The starting design is a 92-residue minibinder modelled against a SnoaL-like domain-containing protein from Rubellimicrobium. Everything said here about structure or binding rests on computed models judged at the binding interface, not on measurement.

The target's sequence, possibly one domain of a longer protein, is: MAPRRRRQGGLMEDADRRPLGVTAFFAEMGERFVDGRLEEMASVWSFPCPIEMDGQLVVMHDPGLFRDYLADRRAAALASGMTAMTPRISAIEMPSRSRFRVWLRWLYHFGGHVEEANHGTVYFMAVAPDGCLRIEMMDLVQLPSDQSAARIA

The starting design's sequence is: MVEEIEIEFDDLDDDLSAIMRVMIYRDPDENRFYVHAKIQLSNGEWFQLIFYVDADDEDLDLDFLKLLDVPNFSDHFDEFEDEVRRVVEKHR

Here is the predicted structure of the unmutated complex.
């Protein structure tokens, strides 16, 4: 086995020392939300952060305000019986190596069943110099039809 | 479009298979290609990936794809990468 190296692919590295990939990043974000670890959740967002919803732009100015917003959203979700929130990623578009977009729909788990969010979300991602992912902007969208599967078939 | 490729994967985890349709385009305004991959898994899940490759890149380094930890698929990118490199080298 080659000498230990963090970035060479063959070296055994501690898993918590590698930046998360896209799916793991959003899975962790959903876990943090449900667990109430809202500061940890906010720490991977950049501020000020534009949030677009139905053609309206709201700029979230700082992580404290964002955490308070998340706390309200979390309280409502738990009151409705939600027990987990997991991502279903439908597309990734990388116009550059350092900035890309993720289309996903959140899946809300309620004990015995799963509901999809009514809207999809586009997250505008940046790759920091250390390889860690950041969210720079978020857009709630009506996702394109998922008929891509039918066309492939 | 300069080329369209279909790749089948029969030995994915959990007894899954996939059909991947890859459409590769030359960007008319910049010296690069863009790659649009549509992946349909046998369990009904699907995924799309779009990225760019510089036509001048001597190494055609696609290691950035490791960032894309696509469920049930990301460990099987080697053939996809090879095909992308082949098409870029052919048409640049």
């Amino acid at each position: 086995m080659a000498p230990r190296r963090r970035r060479q692919g063959g070296l055994m590295e501690d898993a918590d020392r590698r930046p998360l990939g896209v799916t793991a990043f959003f899975a962790e974000m959903g876990e943090r939300f449900v667990d109430g670890r809202l500061e940890e959740m906010a720490s991977v967002w950049s501020f000020p952060c534009p949030i677009e919803m139905d053609g309206q732009l709201v700029v979230m100015h700082d992580p404290g305000l964002f955490r308070d917003y998340l706390a309200d959203r979390r309280a409502a979700a738990l009151a409705s019986g939600m027990t987990a929130m997991t991502p279903r990623i439908s597309a990734i578009e990388m116009p550059s190596r350092s900035r890309f977009r993720v289309w996903l729909r959140w899946l809300y788990h309620f004990g015995g069943h799963v509901e999809e969010a009514n809207h999809g979300t586009v997250y505008f991602m940046a790759v920091a110099p250390d390889g860690c992912l950041r969210i720079e902007m978020m857009d709630l969208v009506q996702l394109p039809s998922d008929q891509s599967a039918a066309r492939i078939a | 479009m300069v080329e369209e490729i279909e790749i089948e994967f029969d030995d994915l985890d959990d007894d899954l298979s996939a059909i991947m349709r890859v459409m590769i385009y030359r960007d008319p305004d910049e010296n690069r290609f863009y790659v649009h991959a549509k992946i349909q898994l046998s369990n009904g899940e699907w995924f799309q990936l779009i990225f760019y490759v510089d036509a001048d890149d001597e190494d055609l380094d696609l290691d950035f794809l490791k960032l894309l930890d696509v469920p049930n698929f990301s460990d099987h990118f080697d053939e996809f990468e090879d095909e992308v490199r082949r098409v870029v080298e052919k048409h640049r």

The binder sits against the target through one strand, one helix and the loop that follows it. Its fourth strand runs alongside the target strand from Arg88 to Met94, where the backbones of the binder's Gln48 and Ile50 hydrogen-bond with those of the target's Ser90, Ile92 and Met94. On this strand, the binder's Trp46 packs against the target's Ser90, Asp146 and Ala149, Phe47 covers Ile89 to Ile92, Leu49 meets Ile92, and Tyr52 rests on Pro95. From the binder's helix, Phe64, Leu67 and Leu68 reach a largely hydrophobic patch that includes the target's Ile92, Met94, Phe100 and Leu133. In the loop, the binder's Asp69 forms a cluster of hydrogen bonds around the target's Val22, Thr23 and Ala24, and Pro71 packs against Thr23.

The first mutant carries Gln40Asn, in the binder's third strand, and Asp69Glu, in the loop after the helix. The interaction made by the Asp69Glu, Gln40Asn variant is predicted to lose strength against the best design so far, which stays unchanged. Residue 40 has no steady target contact in either form. The Asp69 side chain bonds to the backbone of the target's Val22, Thr23 and Ala24 and to the Thr23 side chain; Glu69 bonds instead to the backbone of Gly21, keeping only its own backbone's bond to Thr23. The charge is the same, so the extra length of glutamate probably disturbs the fit.

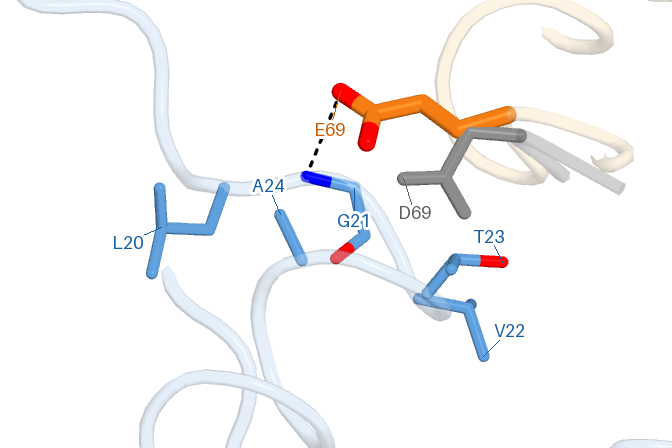
Close-up of Asp69Glu, with the old side chain in gray, the new one in orange and the target's Leu20, Gly21, Val22, Thr23 and Ala24 in blue. These views use one predicted model apiece and draw its polar contacts as dashes; a bond that most other predictions lack is treated as absent in the text.

The next mutant pairs Arg21Trp, in the binder's second strand, with Asp69Thr. When the two are introduced into the best design so far, predicted binding to the target declines, and neither is kept. Residue 21 makes no steady contact before or after. Thr69 still bonds to the target's Thr23 through both its backbone and its side chain, but the side-chain bonds to Val22 and Ala24 and the packing on Gly21 are gone. Threonine is shorter and uncharged, which may leave it unable to replace the aspartate's network. The binder's Phe47 also loses its packing on Ala91.

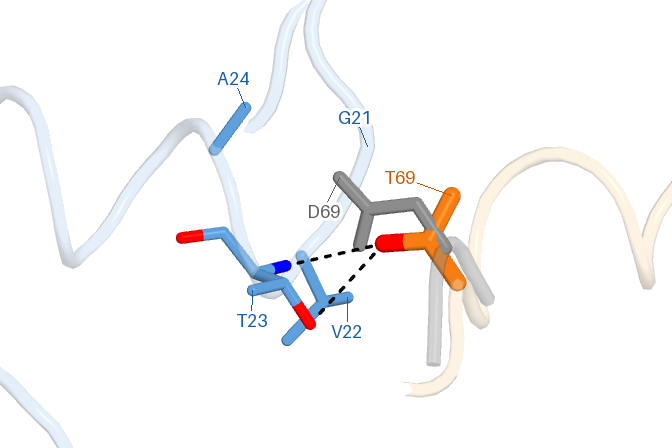
Close-up of Asp69Thr, with the target's Gly21, Val22, Thr23 and Ala24 drawn.

Arg21Tyr and Ile50Asn, the latter in the middle of the binder's interface strand, come together in the following mutant. Introducing them is expected to leave binding to the target about the same, and the best design so far remains in place. Residue 21 again touches nothing steadily. At position 50 the backbone pairing with the target's Ile92 and Met94 persists, as does the packing on Glu93, and Asn50 adds a hydrogen bond to Glu93. This polar contact perhaps offsets the hydrophobic surface lost with isoleucine.

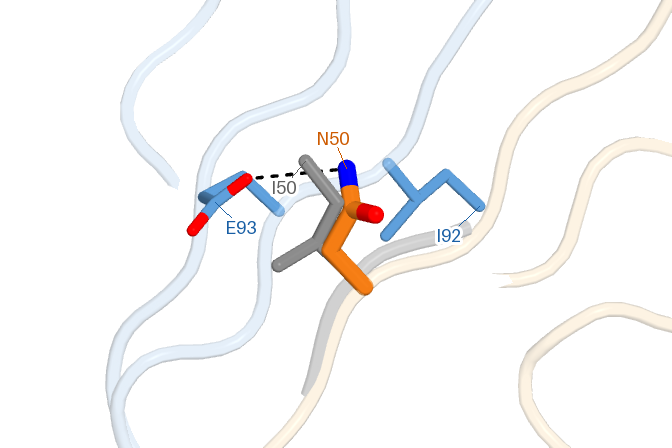
Close-up of Ile50Asn, with the target's Ile92 and Glu93 drawn.

Another mutant changes Trp46Leu, on the interface strand, and Leu68Met, on the helix. Put simply, the pair is predicted to make this binder stick to the target more tightly, and both mutations are carried forward. Trp46 packs on the target's Ser90, Asp146 and Ala149, whereas Leu46 only grazes Ser90. Met68 keeps the contacts of Leu68 with Ile92 and Met94 and adds Val22, perhaps because methionine is longer and more flexible. The binder also shifts on the target, and the two contributions cannot be separated.

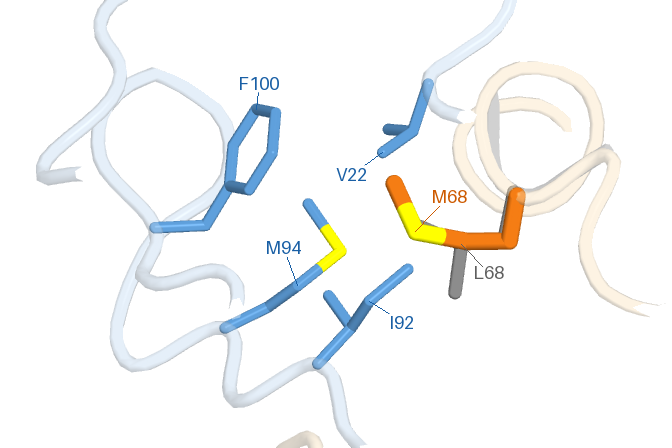
Close-up of Leu68Met, with the target's Val22, Ile92, Met94 and Phe100 drawn.

Leu12Val, in a binder loop, and Glu58Val, on the helix, are then tried together. The interaction made by this variant is predicted to gain strength over the best design so far, and both valines are retained. Neither position contacts the target steadily before or after, but the pose shifts. The binder's Leu60 now packs on Arg97, Asp61 forms a salt bridge with that same arginine, and Leu65 packs on Met94. In exchange, Tyr52 loses a backbone hydrogen bond to Arg97, Leu67 loses its backbone pairing with Val22, and Met68 moves off Ile92. How two distant valines bring this about is not evident from the contacts.

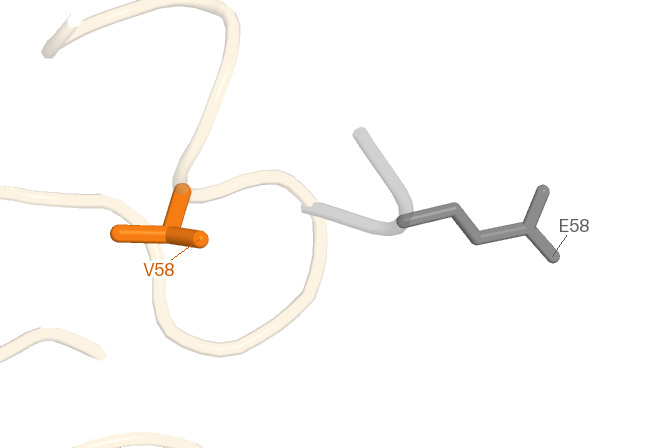
Close-up of Glu58Val, with the old binder laid onto the new pose and no target residue close enough to be drawn.

In the next mutant, two helix residues are replaced: Phe64Arg and Met68Gln. When both are introduced into the best design so far, predicted binding declines sharply, and they are dropped. In that design Phe64 packs on the target's Arg97 and Val127, while Met68 sits among Val22, Met94, Phe100 and Leu133 and pairs with Val22 through its backbone. The mutant has no reliably modelled pose, so its new contacts cannot be read. Polar or charged groups are likely to be poor substitutes in such a hydrophobic setting.

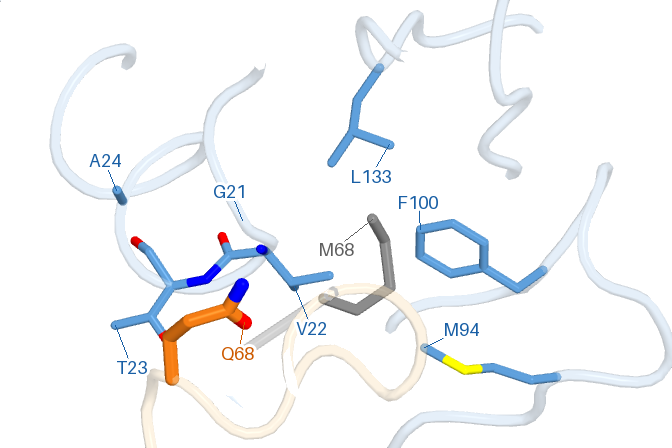
Close-up of Met68Gln, with the variant laid onto the earlier design's pose and the target's Gly21, Val22, Thr23, Ala24, Met94, Phe100 and Leu133 drawn.

Gln48Gly and Ile50Ala, both on the interface strand, are combined with Asp61Glu on the helix. Introducing the three is predicted to lower binding to the target by a large margin, so none is adopted. The backbone pairing of residues 48 and 50 with the target strand survives. Ala50, however, no longer packs on Glu93, and Glu61 makes only slight contact with Arg97 where Asp61 forms a salt bridge. The smaller side chain and the weakened charge pairing may both matter, but the mutant does not separate them.

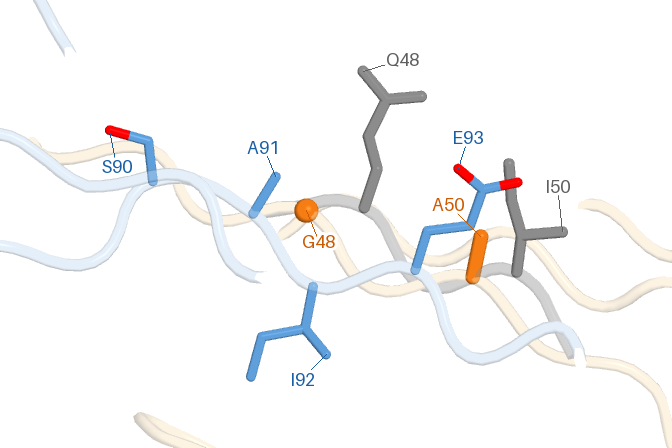
Close-up of Gln48Gly and Ile50Ala, with the target's Ser90, Ala91, Ile92 and Glu93 drawn.

The same strand positions receive larger side chains in a mutant with Gln48Met and Ile50Tyr. Put simply, the combination is predicted to make this binder stick to the target far less tightly, and it is set aside. Local contacts actually increase: Met48 packs on the target's Pro144 and Ser145, and Tyr50 on Glu93 and Ile152. Yet the pose shifts, and the binder's Leu60 and Asp61 lose Arg97 while Leu65 loses Met94. The added bulk possibly forces this shift.

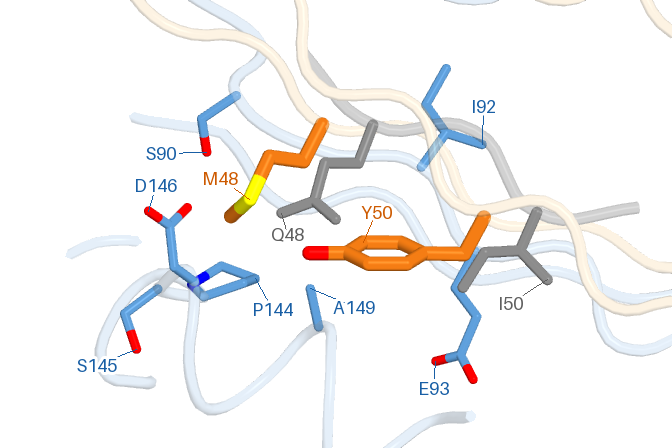
Close-up of Gln48Met and Ile50Tyr, with the target's Ser90, Ile92, Glu93, Pro144, Ser145, Asp146 and Ala149 drawn.

Glu45Ala and Phe51Ile, on the interface strand, are joined by Pro71Lys in the loop. The interaction made by this variant is predicted to lose much of its strength against the best design so far, which stands. There, Glu45 and Phe51 have only marginal contact with the target's Arg88 and Met94, while Pro71 packs on Ile89. No trustworthy pose emerges for the mutant. A lysine facing Ile89 would put a charge against a hydrophobic residue, a plausible but unisolated cause.

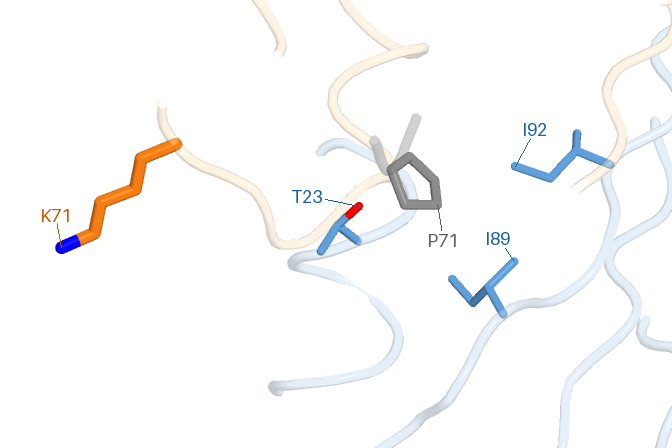
Close-up of Pro71Lys, with the variant laid onto the earlier design's pose and the target's Thr23, Ile89 and Ile92 drawn.

A further mutant contains Asn43Thr, in a loop, Leu46Arg, on the interface strand, and Phe64Met, on the helix. When these are introduced into the best design so far, predicted binding falls steeply, and all three are discarded. Residue 43 has no steady contact, and residue 46 only brushes Ser90 in either form. Phe64 packs on the target's Arg97 and Val127, but Met64 merely skims Met94. Elsewhere, the binder's Leu65, Met68 and Pro71 lose packing on Met94, Leu133 and Ile89 respectively. Losing the broad aromatic ring at position 64 may contribute.

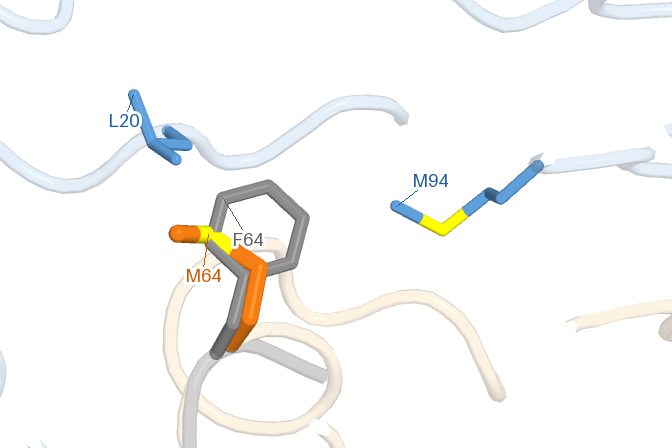
Close-up of Phe64Met, with the old binder laid onto the new pose and the target's Leu20 and Met94 drawn.

Asp15Gly, in a loop, and Leu62Phe, on the helix, form the next pair. Introducing them is predicted to lower binding to the target greatly, and the best design so far is kept. Neither residue touches the target steadily in either form. The pose shifts, and the binder's Gln48 gains packing on Ala91, which does not account for so large a decline.

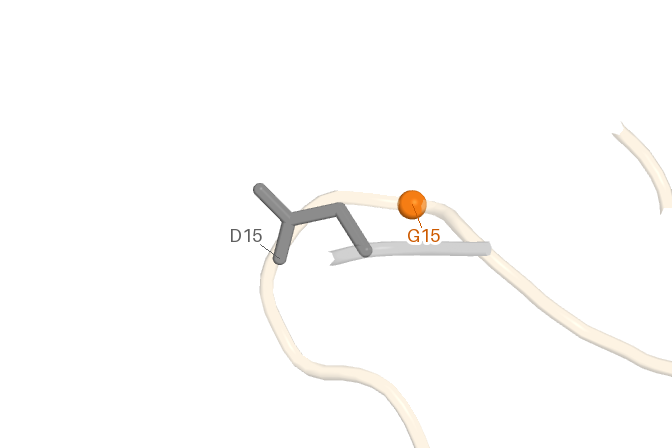
Close-up of Asp15Gly, with the old binder laid onto the new pose and no target residue close enough to be drawn.

Ile50Pro, on the interface strand, is then combined with Leu67Pro and Met68Phe on the helix. Put simply, this set is predicted to make the binder stick to the target much less tightly, and it goes no further. Ile50 and Met68 both use their backbones to bond with the target, while Leu67 has only a faint contact with Gly21. The mutant's pose cannot be modelled with confidence. Proline is poorly suited to the interior of strands and helices, so the two prolines may damage the binder's own framework; the effect of Phe68 remains unresolved.

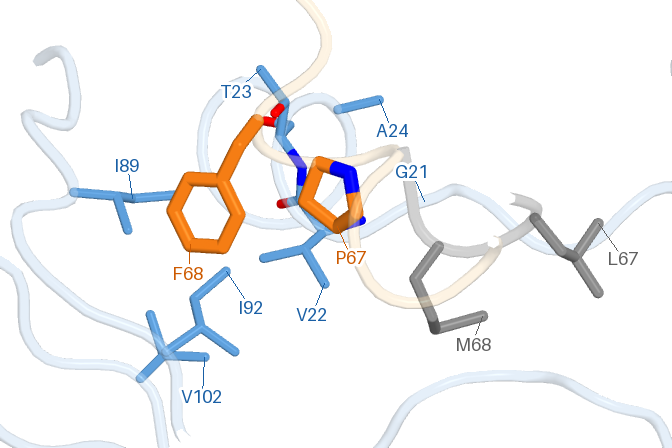
Close-up of Leu67Pro and Met68Phe, with the variant laid onto the earlier design's pose and the target's Gly21, Val22, Thr23, Ala24, Ile89, Ile92 and Val102 drawn.

Glu45Leu, on the interface strand, and Leu65Asn, on the helix, make up another mutant. The interaction made by this variant is predicted to be far weaker than that of the best design so far, and neither mutation is accepted. Glu45 lies at the edge of contact with the target's Arg88, and Leu65 packs on Met94. Again the mutant lacks a dependable pose. Asparagine is polar and probably a poor partner for Met94, though the loss of Glu45 could equally be involved.

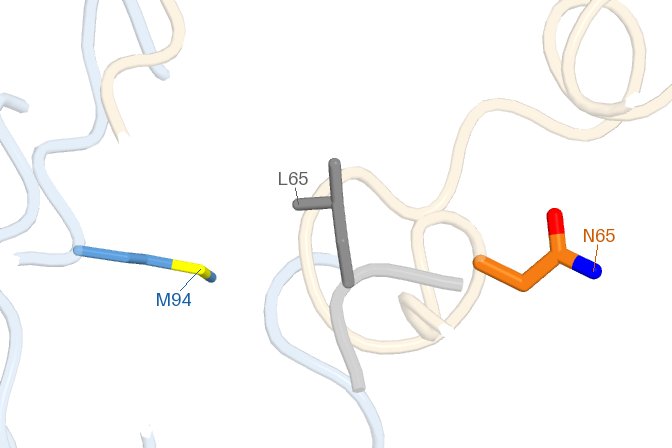
Close-up of Leu65Asn, with the variant laid onto the earlier design's pose and the target's Met94 drawn.

Met20Ala and His36Asp, on the binder's second and third strands, accompany Leu67Arg on the helix. When the three are introduced into the best design so far, predicted binding to the target improves, and all are carried forward. Residues 20 and 36 have no steady target contact. Leu67 scarcely meets Gly21, whereas the Arg67 side chain hydrogen-bonds to the backbone of Gly131, an interaction leucine cannot make. The binder's Glu45 also gains a salt bridge with Arg88. The share owed to each mutation is unknown.

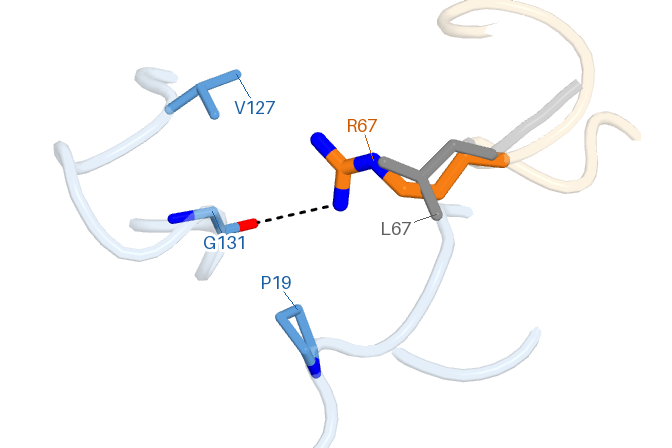
Close-up of Leu67Arg, with the target's Pro19, Val127 and Gly131 drawn.

Leu49Ile and Tyr52Phe, on the interface strand, are tested with Asn72Asp in the loop. Introducing them is predicted to lower binding to the target substantially, and the best design so far is unchanged. Leu49 packs on the target's Ile92, but Ile49 has only light contact with Ile92 and Met94, perhaps because its branching differs. Phe52 still packs on Pro95, and Asp72 loses a slight contact with Ile89. The binder's Phe64 gains Met94, yet Glu45 loses its salt bridge with Arg88, Asp69 its backbone bond to Thr23, and Pro71 its packing on Ile89.

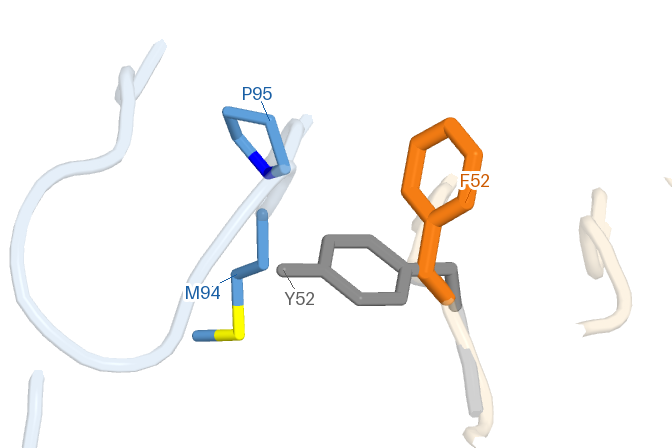
Close-up of Tyr52Phe, with the old binder laid onto the new pose and the target's Met94 and Pro95 drawn.

The overall best is therefore the design carrying Leu12Val, Met20Ala, His36Asp, Trp46Leu, Glu58Val, Leu67Arg and Leu68Met. It is predicted to bind far better than the starting design, with a confidently modelled interface. Its sequence is: MVEEIEIEFDDVDDDLSAIARVMIYRDPDENRFYVDAKIQLSNGELFQLIFYVDADDVDLDLDFLKRMDVPNFSDHFDEFEDEVRRVVEKHR

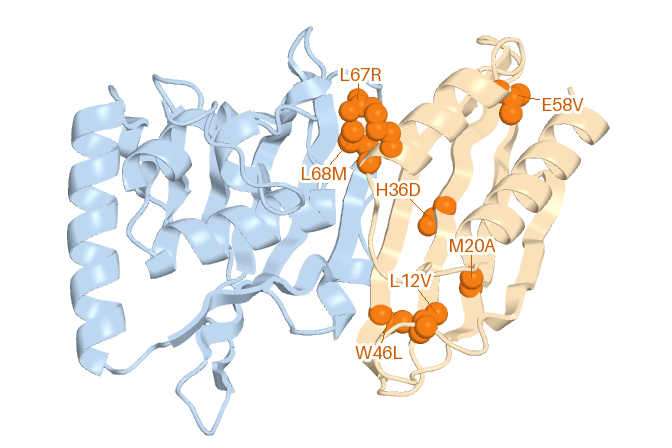
The whole final complex, with the target in pale blue, the binder in pale orange and the side chains that differ from the starting design shown as orange spheres.

The predictions favor a binder that pairs a strand with the target's Ser90 to Met94 and lays a helix beside it. On the strand, Phe47 and Leu49 supply hydrophobic cover for the target's Ile89 to Ile92. Position 50 tolerates asparagine as well as isoleucine, whereas alanine, tyrosine and proline appear only in much weaker combinations. Position 46 does not need tryptophan, since leucine occurs in an improved design.

On the helix, the predictions favor an aromatic residue at 64, leucine at 65 and methionine at 68, facing a surface that includes the target's Val22, Met94, Phe100, Val127 and Leu133. Charge is best placed where it has a partner: Glu45 near Arg88, Asp61 near Arg97, and Arg67 within reach of the Gly131 backbone. Aspartate is the best residue tried at 69, although in the final model only its backbone still bonds to Thr23, and proline at 71 suits Ile89.

What to avoid follows with less certainty, because the mutations came in groups: polar replacements at 65 and 68, arginine at 64, lysine at 71, proline within the pairing strand or helix, and bulk at 48 and 50 that may shift the pose. Residues away from the interface also deserve care, since changes there accompany both gains and large losses that the contacts leave unexplained.